# Fitting a nanobody to a MucB/RseB domain

How can a binder cover greasy side chains while satisfying the charged ones beside them? That is the problem posed by the MucB/RseB C-terminal domain-containing protein from the Pseudomonas syringae group, where the site mixes both kinds across a set of strands. All structures and binding outcomes here are computational estimates, and none has been measured.

Target sequence: MAWHSDWLPPGFEVSSSSVRKDPATQSSVTRLMYGDGLAQFSVFVEVVKGASSSDIRTQLGPTVAVSRRLTTPQGDMMVTVVGEGPMGTAERIALSMRNDETPVKK

Starting nanobody: DVQLVESGGGLVQPGGSLRLSCAASESFFRSPMVAWYRQGPGEQRELVAVILSIGFEYYADSVKGRFTISRDNAKNMVYLLMSNLRPEDTAVYYCNRIDSGPWGQGTQVTVSS

Folding the sequences together gives this model.
Amino acid sequence: MAWHSDWLPPGFEVSSSSVRKDPATQSSVTRLMYGDGLAQFSVFVEVVKGASSSDIRTQLGPTVAVSRRLTTPQGDMMVTVVGEGPMGTAERIALSMRNDETPVKK
Amino acid sequence: DVQLVESGGGLVQPGGSLRLSCAASESFFRSPMVAWYRQGPGEQRELVAVILSIGFEYYADSVKGRFTISRDNAKNMVYLLMSNLRPEDTAVYYCNRIDSGPWGQGTQVTVSS
């Protein structure tokens, strides 16, 4: 049970994985950090809050930011990838995020 | 209707510190991610730092170890504490959601001896 990316560029590994629970909503937010010692991307996975958000794909100086909505058995999640590196890498990481937890939905 | 007020900018010497503040409407502040950006003269706006509603943070490499983003959810405020300022930190600083308009007026930070 954990969020992970099914694809990473050569040499990339997870360097950090953290989960914090929002006490107000009881929902979890996951942060993963992937890197190869030179480039690094942070990935945030959280429950979609409020009105529907659009996918994001933008260059913010040296930093790229990509977000995607993902549908899971537990509901809609928002995945955001932020880092100094190629846009295509951030996009592919976002597209490759998986959660292997499969609880029965009530 | 989104209302953003950035404040706390000013003139400071290299090595100095400033704390920027972002006051936003309650509806804006419900966004899961709030960020500080900056834009120097003739430059594109760039990301400085991000904070999630539950406190996870991200920093651009150029400011890591020098800047700290924080938020006070009770007051609908986000802050950027800037330390060890350098001339290249001179810019108008903005707070906003990631890749979202509209933008506020920003607050000018000038680092000059």

Residues are numbered sequentially along each chain, without an antibody numbering scheme. The binder's CDR2 loop initially lies across target R20, V29 and F44, while its framework meets target L60 and E84. Every substitution is in the binder, and each variant is built on and compared with the template, the best design so far.

## 1. What does L52F+I54A+D99L do?

It is predicted to strengthen binding and becomes the template. In CDR2, F52 keeps the contact with target F44, the smaller A54 still touches target R20 and V29, and binder S53 gains a hydrogen bond to target E46. In CDR3, L99 reaches target T58 as well as I56. Any of the three substitutions could be responsible.

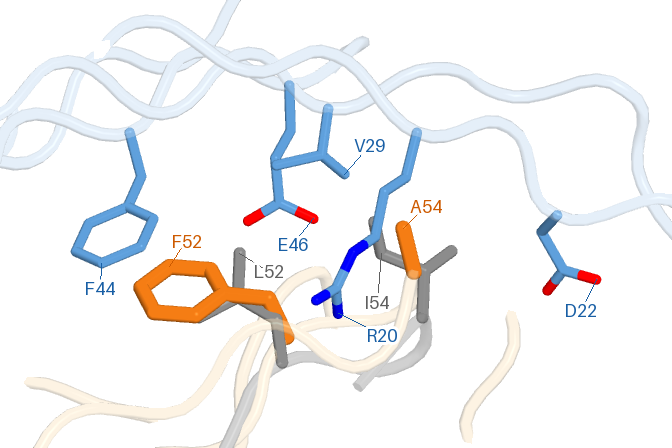
I54A and L52F near target R20, V29 and F44, with old side chains gray, new ones orange and target residues blue. Each close-up shows one of several predicted models, with close polar atoms joined by dashes; only those that persist from model to model count as bonds in the text.

## 2. How does F52Y+F56Y+E57F fare?

Binding is predicted to weaken sharply, so the template stays. Both new CDR2 tyrosines still touch target F44, and Y56 adds hydrogen bonds to target S18 and R20. F57 only grazes the target. Burying a hydroxyl can be costly, but these contacts identify no culprit.

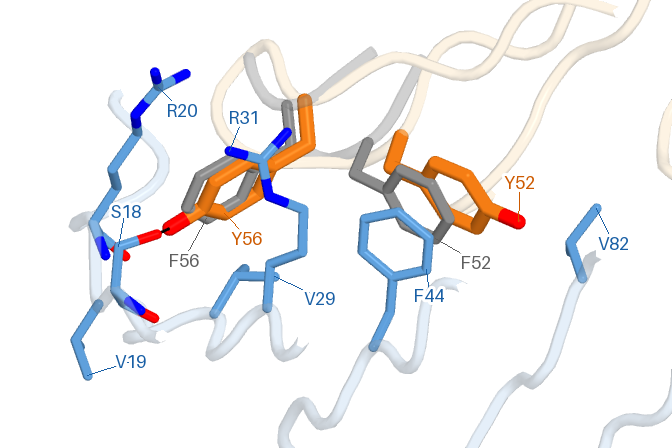
F56Y and F52Y beside target S18, R20 and F44.

## 3. What follows from L99N?

This substitution is predicted to be harmless, though it does not displace the template. Asparagine keeps target I56 and loses T58, while binder I98 picks up I56. Position 99 apparently need not be hydrophobic.

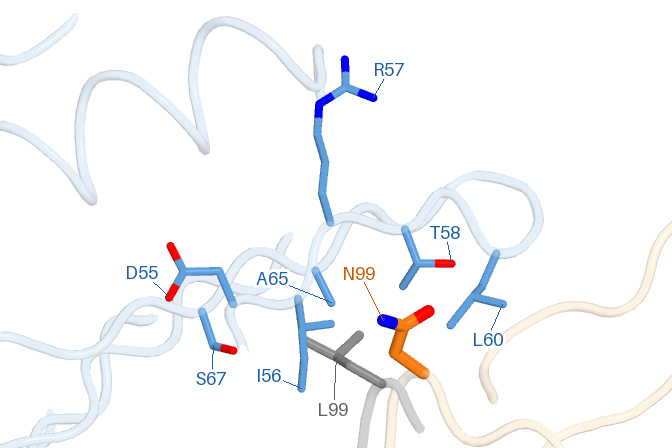
L99N near target I56 and T58.

## 4. What about G55A+F56L+Y58W?

The combination is predicted to be very harmful and is dropped. A55 loses glycine's backbone hydrogen bond to target R20, and L56 no longer reaches target S18, V19 or R31. W58 adds target F44, but framework L47 loses its backbone bond to target L60. The reshaped CDR2 may sit less well.

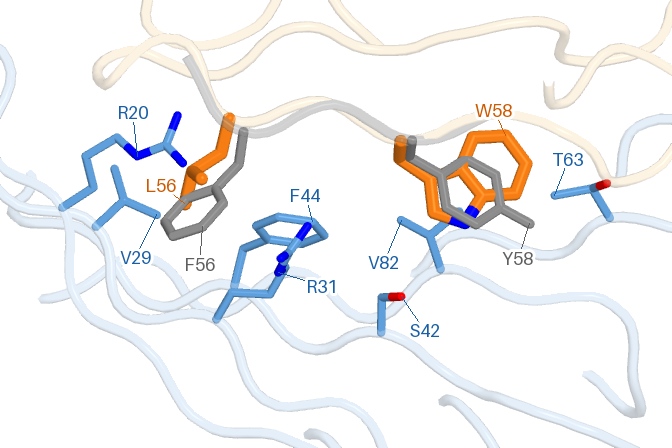
F56L and Y58W among target R20, R31, F44 and V82.

## 5. What does P32N change?

It is predicted to strengthen binding and is carried forward. Proline in CDR1 hardly touches target E46. Asparagine lies against target E46, V48, K49 and M78 and hydrogen-bonds to the backbone of V47 and K49. Its amide can both donate and accept hydrogen bonds, which probably suits this exposed backbone.

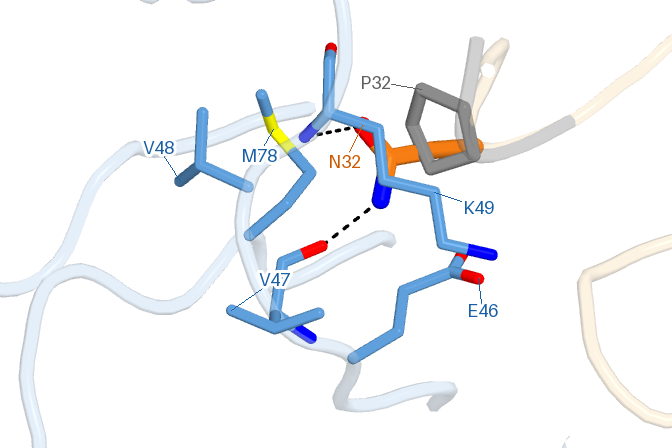
P32N beside target E46, V47, K49 and M78.

## 6. How does A54V compare?

Weaker binding is predicted, so alanine stays. Valine keeps the contacts with target R20, D22 and V29 and adds K21, but neighboring binder S53 loses hydrogen bonds to the target's K49 and, through a backbone link, E46. The branched side chain may nudge the loop out of place.

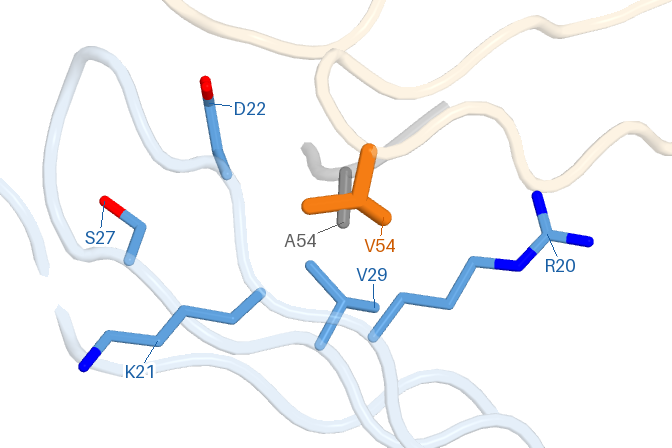
A54V near target R20, K21, D22 and V29.

## 7. What is the effect of S53R?

The substitution is predicted to be harmful and is not kept. Arginine forms a salt bridge with target E46 and touches D22, but gives up serine's hydrogen bonds to target E46 and K49. A short hydroxyl seems to serve this mixed-charge patch better than a long cation.

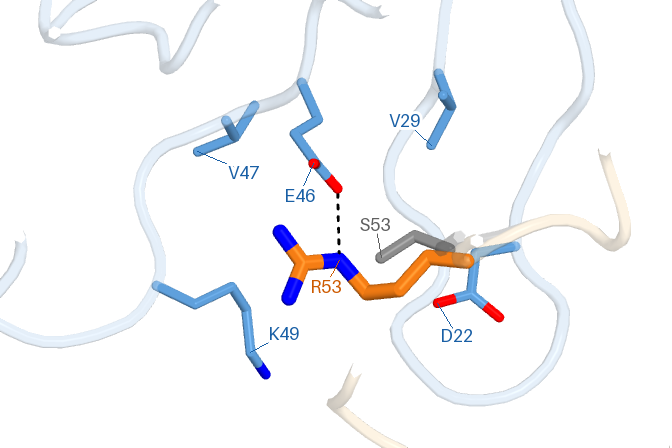
S53R near target D22, E46 and K49.

## 8. What comes of R30N+Y58D+I98Y?

This set is predicted to weaken binding greatly and is discarded. Y58 covers target F44, T63, V82 and G83, whereas aspartate barely reaches the surface. Framework backbone bonds to target L60 and E84 also disappear. N30 stays peripheral and Y98 gains target I56, so the lost ring is a likely, unisolated cause.

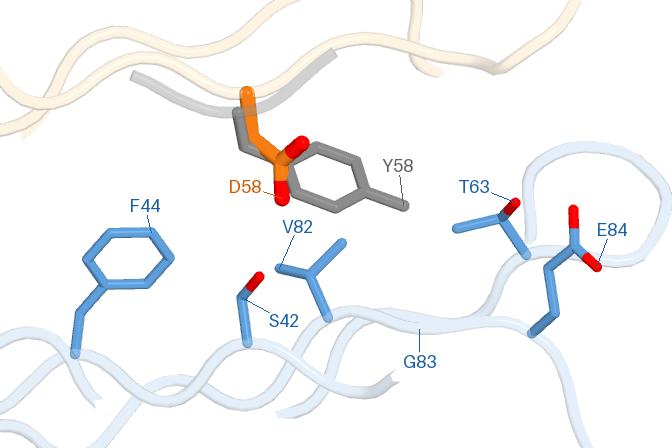
Y58D near target F44, T63 and V82.

## 9. Where does S31Y+E57T+S100A lead?

It is predicted to be helpful and becomes the template. Like the residues they replace, Y31 only brushes target K49, T57 only brushes target F44, and A100 has no stable contact. The contacts do not explain the gain.

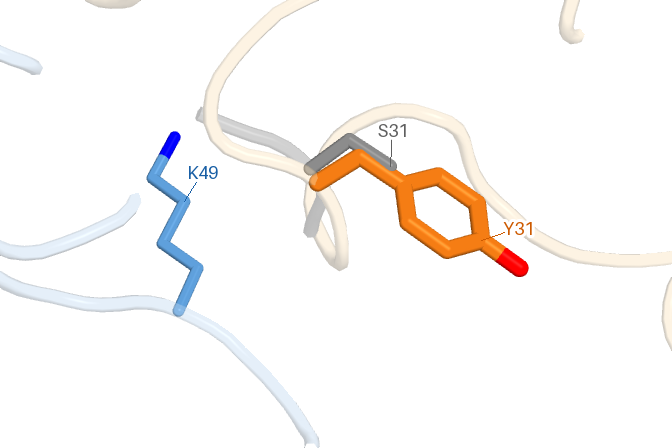
S31Y near target K49.

## 10. What happens with F29Y+N32D+F56V?

Binding is predicted to weaken severely, and the template stands. No reliable bound arrangement emerges, so new contacts cannot be read. Chemically, D32 loses the amide donor and puts negative charge near target E46, while V56 removes a broadly contacting ring. Either could matter.

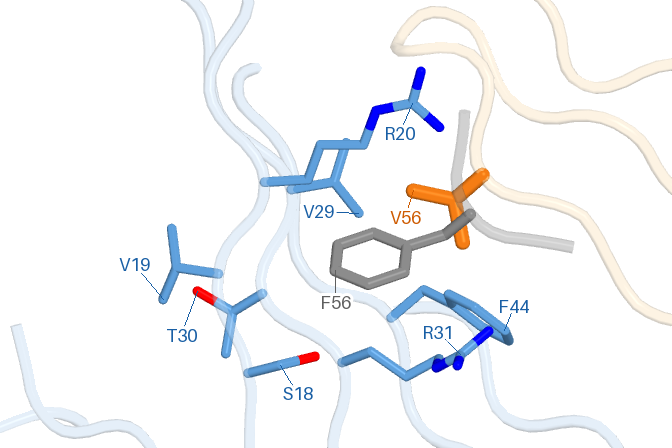
F56V with target R20, V29, R31 and F44.

## 11. What does F52Y do alone?

The added hydroxyl is predicted to be very harmful, so phenylalanine stays. The ring keeps target F44 but trades T80 for V29, and binder N32 loses target M78 and its bonds to the V47 and K49 backbone. A poorly accommodated hydroxyl may shift CDR1 too. This substitution could also account for variant 2.

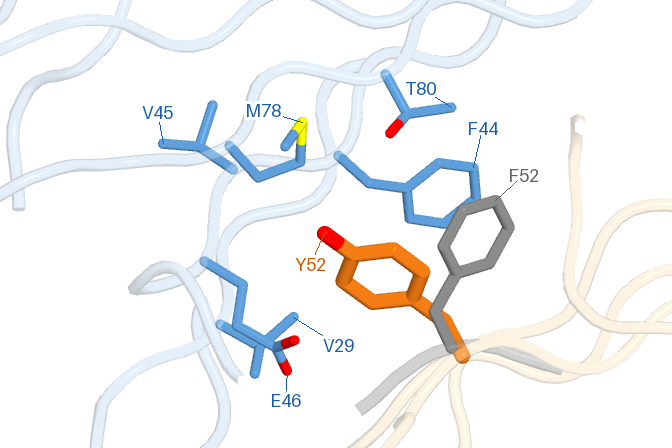
F52Y among target V29, F44, M78 and T80.

## 12. How does N32K+F52L+Y58F perform?

It is predicted to weaken binding and is set aside. K32 holds none of asparagine's contacts, L52 trades target T80 for E46, and F58 loses target F44. Binder S53 also loses its bonds to target E46. New packing by binder Y31 and M33 apparently does not compensate.

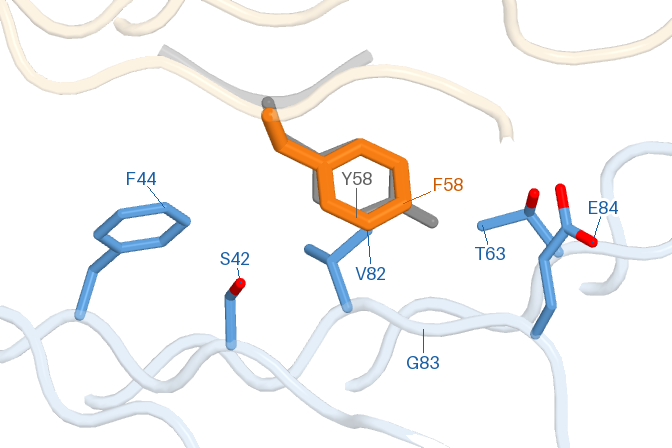
Y58F near target F44, T63 and V82.

## 13. What results from F52V+Y58V+L99D?

The prediction is weaker binding, leaving the template unchanged. Both valines touch only target F44, surrendering T80, T63, V82 and G83, and D99 keeps target I56 but loses A65. Valine is probably too short to replace these rings, although no single substitution can be blamed.

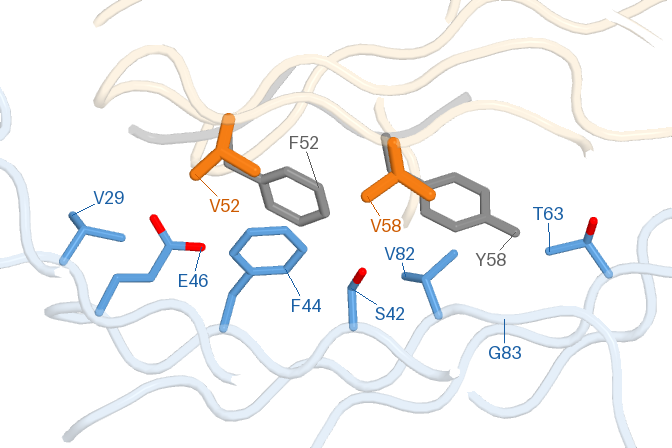
Y58V and F52V near target F44, T63 and V82.

## 14. How does N32S+F56Y+Y58F turn out?

It is predicted to be strongly harmful and is not adopted. S32 retains only a hydrogen bond to target E46, losing the bonds to the V47 and K49 backbone. Y56 adds bonds to target S18, while F58 again loses target F44. Serine's shorter reach is a plausible contributor.

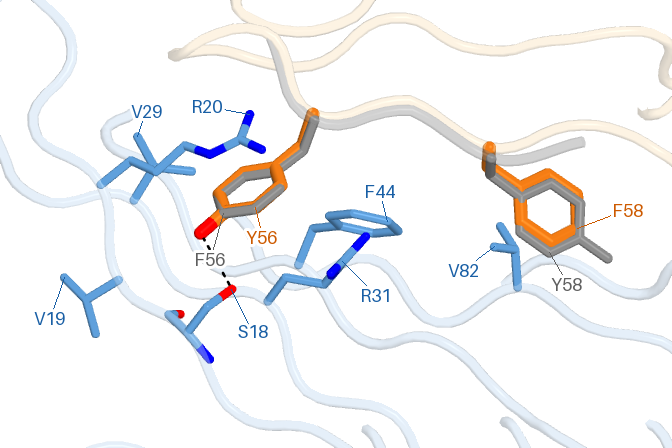
F56Y and Y58F near target S18, F44 and V82.

## 15. What does F52Y+Y58E+I98V bring?

A large loss of binding is predicted, so the template remains. Y52 again loses target T80, and binder N32 again loses its bonds to the target backbone. E58 exchanges the ring's packing for a hydrogen bond to target S42, and V98 makes no lasting contact. F52Y alone may suffice to explain this.

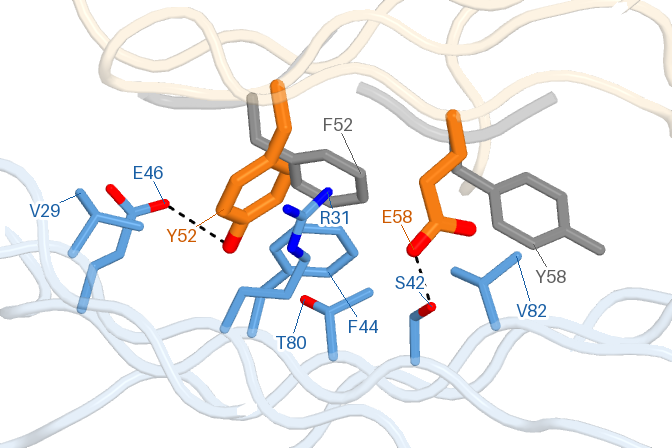
Y58E and F52Y near target S42, F44 and T80.

## 16. What is the outcome of Y31D+S53W+A54K?

These substitutions are predicted to weaken binding drastically and are dropped. The complex cannot be modelled with confidence. Two bulky residues replace small ones that sit against target R20, V29 and E46, so crowding is plausible, in line with variants 6 and 7.

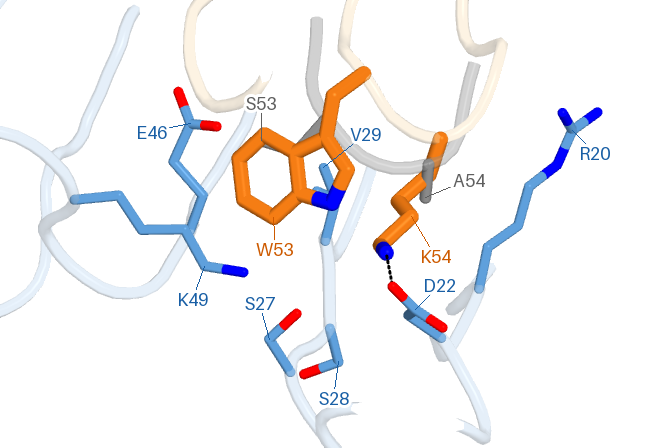
A54K and S53W near target R20, D22, V29 and E46.

## 17. What about M33L+F56Y+A100S?

The set is predicted to be harmless but no better, and the template stays. Y56 preserves the ring's packing on target R20, V29, R31 and F44 and hydrogen-bonds to target S18 and V19. L33 and S100 remain marginal. This suggests that F56Y is not the main problem in variants 2 and 14.

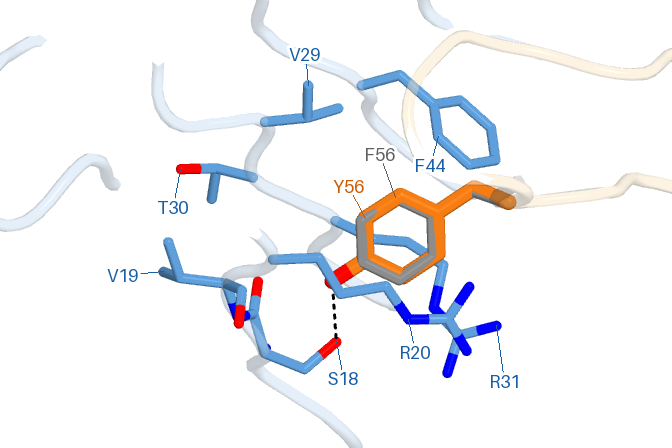
F56Y beside target S18, V19, R20 and R31.

## 18. What does F29Y do alone?

Predicted binding is essentially unchanged, so it is not carried forward. This CDR1 ring goes from slight contact to packing on target A24, with a backbone bond to target K49, while binder S53 loses its backbone bond to target E46. Its neutrality points toward N32D or F56V as the trouble in variant 10.

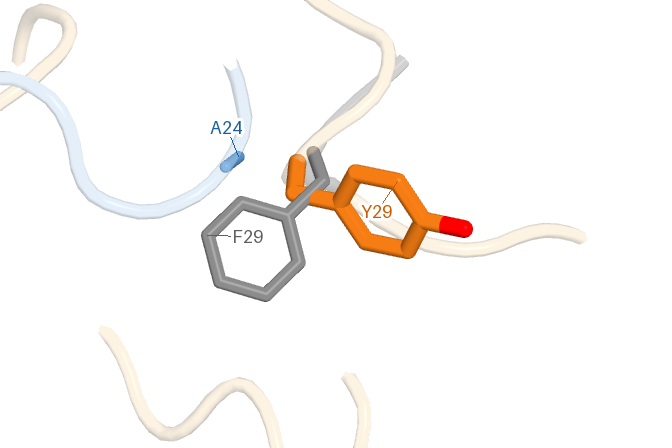
F29Y near target A24.

## What this target wants

The best design is variant 9, which carries S31Y+P32N+L52F+I54A+E57T+D99L+S100A. It has a confidently modelled interface and is predicted to bind far more strongly than the starting nanobody.

Final sequence: DVQLVESGGGLVQPGGSLRLSCAASESFFRYNMVAWYRQGPGEQRELVAVIFSAGFTYYADSVKGRFTISRDNAKNMVYLLMSNLRPEDTAVYYCNRILAGPWGQGTQVTVSS

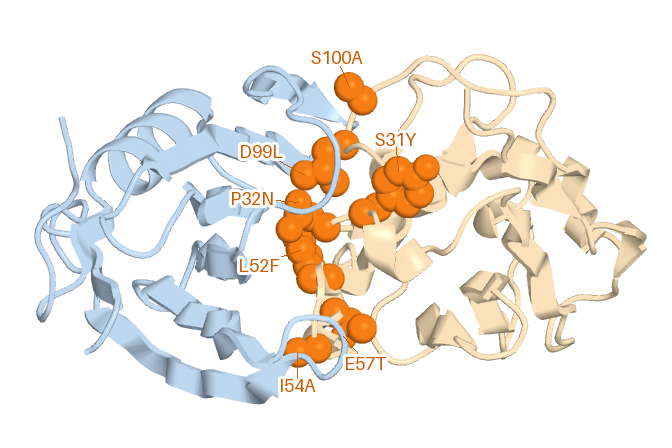
The final complex, with the target pale blue, the binder pale orange and side chains that differ from the start as orange spheres.

The predictions favor aromatic rings around target F44. Binder position 52 prefers phenylalanine, which also reaches target T80. Position 56 appears to accept phenylalanine or tyrosine across target R20, V29 and R31. Tyrosine at 58 covers target T63, V82 and G83, though its replacements are only ever tested alongside other substitutions.

Beside these rings, the predictions favor compact residues that make hydrogen bonds. Binder N32 engages the backbone of target V47 and K49, S53 links to target E46 and K49, and A54 and G55 make backbone bonds to target R20. Framework Y37, R45, L47 and D61 extend the interface over target L60, G61 and E84, while positions 29 and 99 tolerate the single substitutions tried.

The clearest things to avoid, by these predictions, are tyrosine at 52 and extra bulk at 53 or 54. Replacing N32, or trading the rings for short or acidic side chains, also looks unfavorable. An added salt bridge or contact is not expected to help when it disrupts the neighboring hydrogen bonds.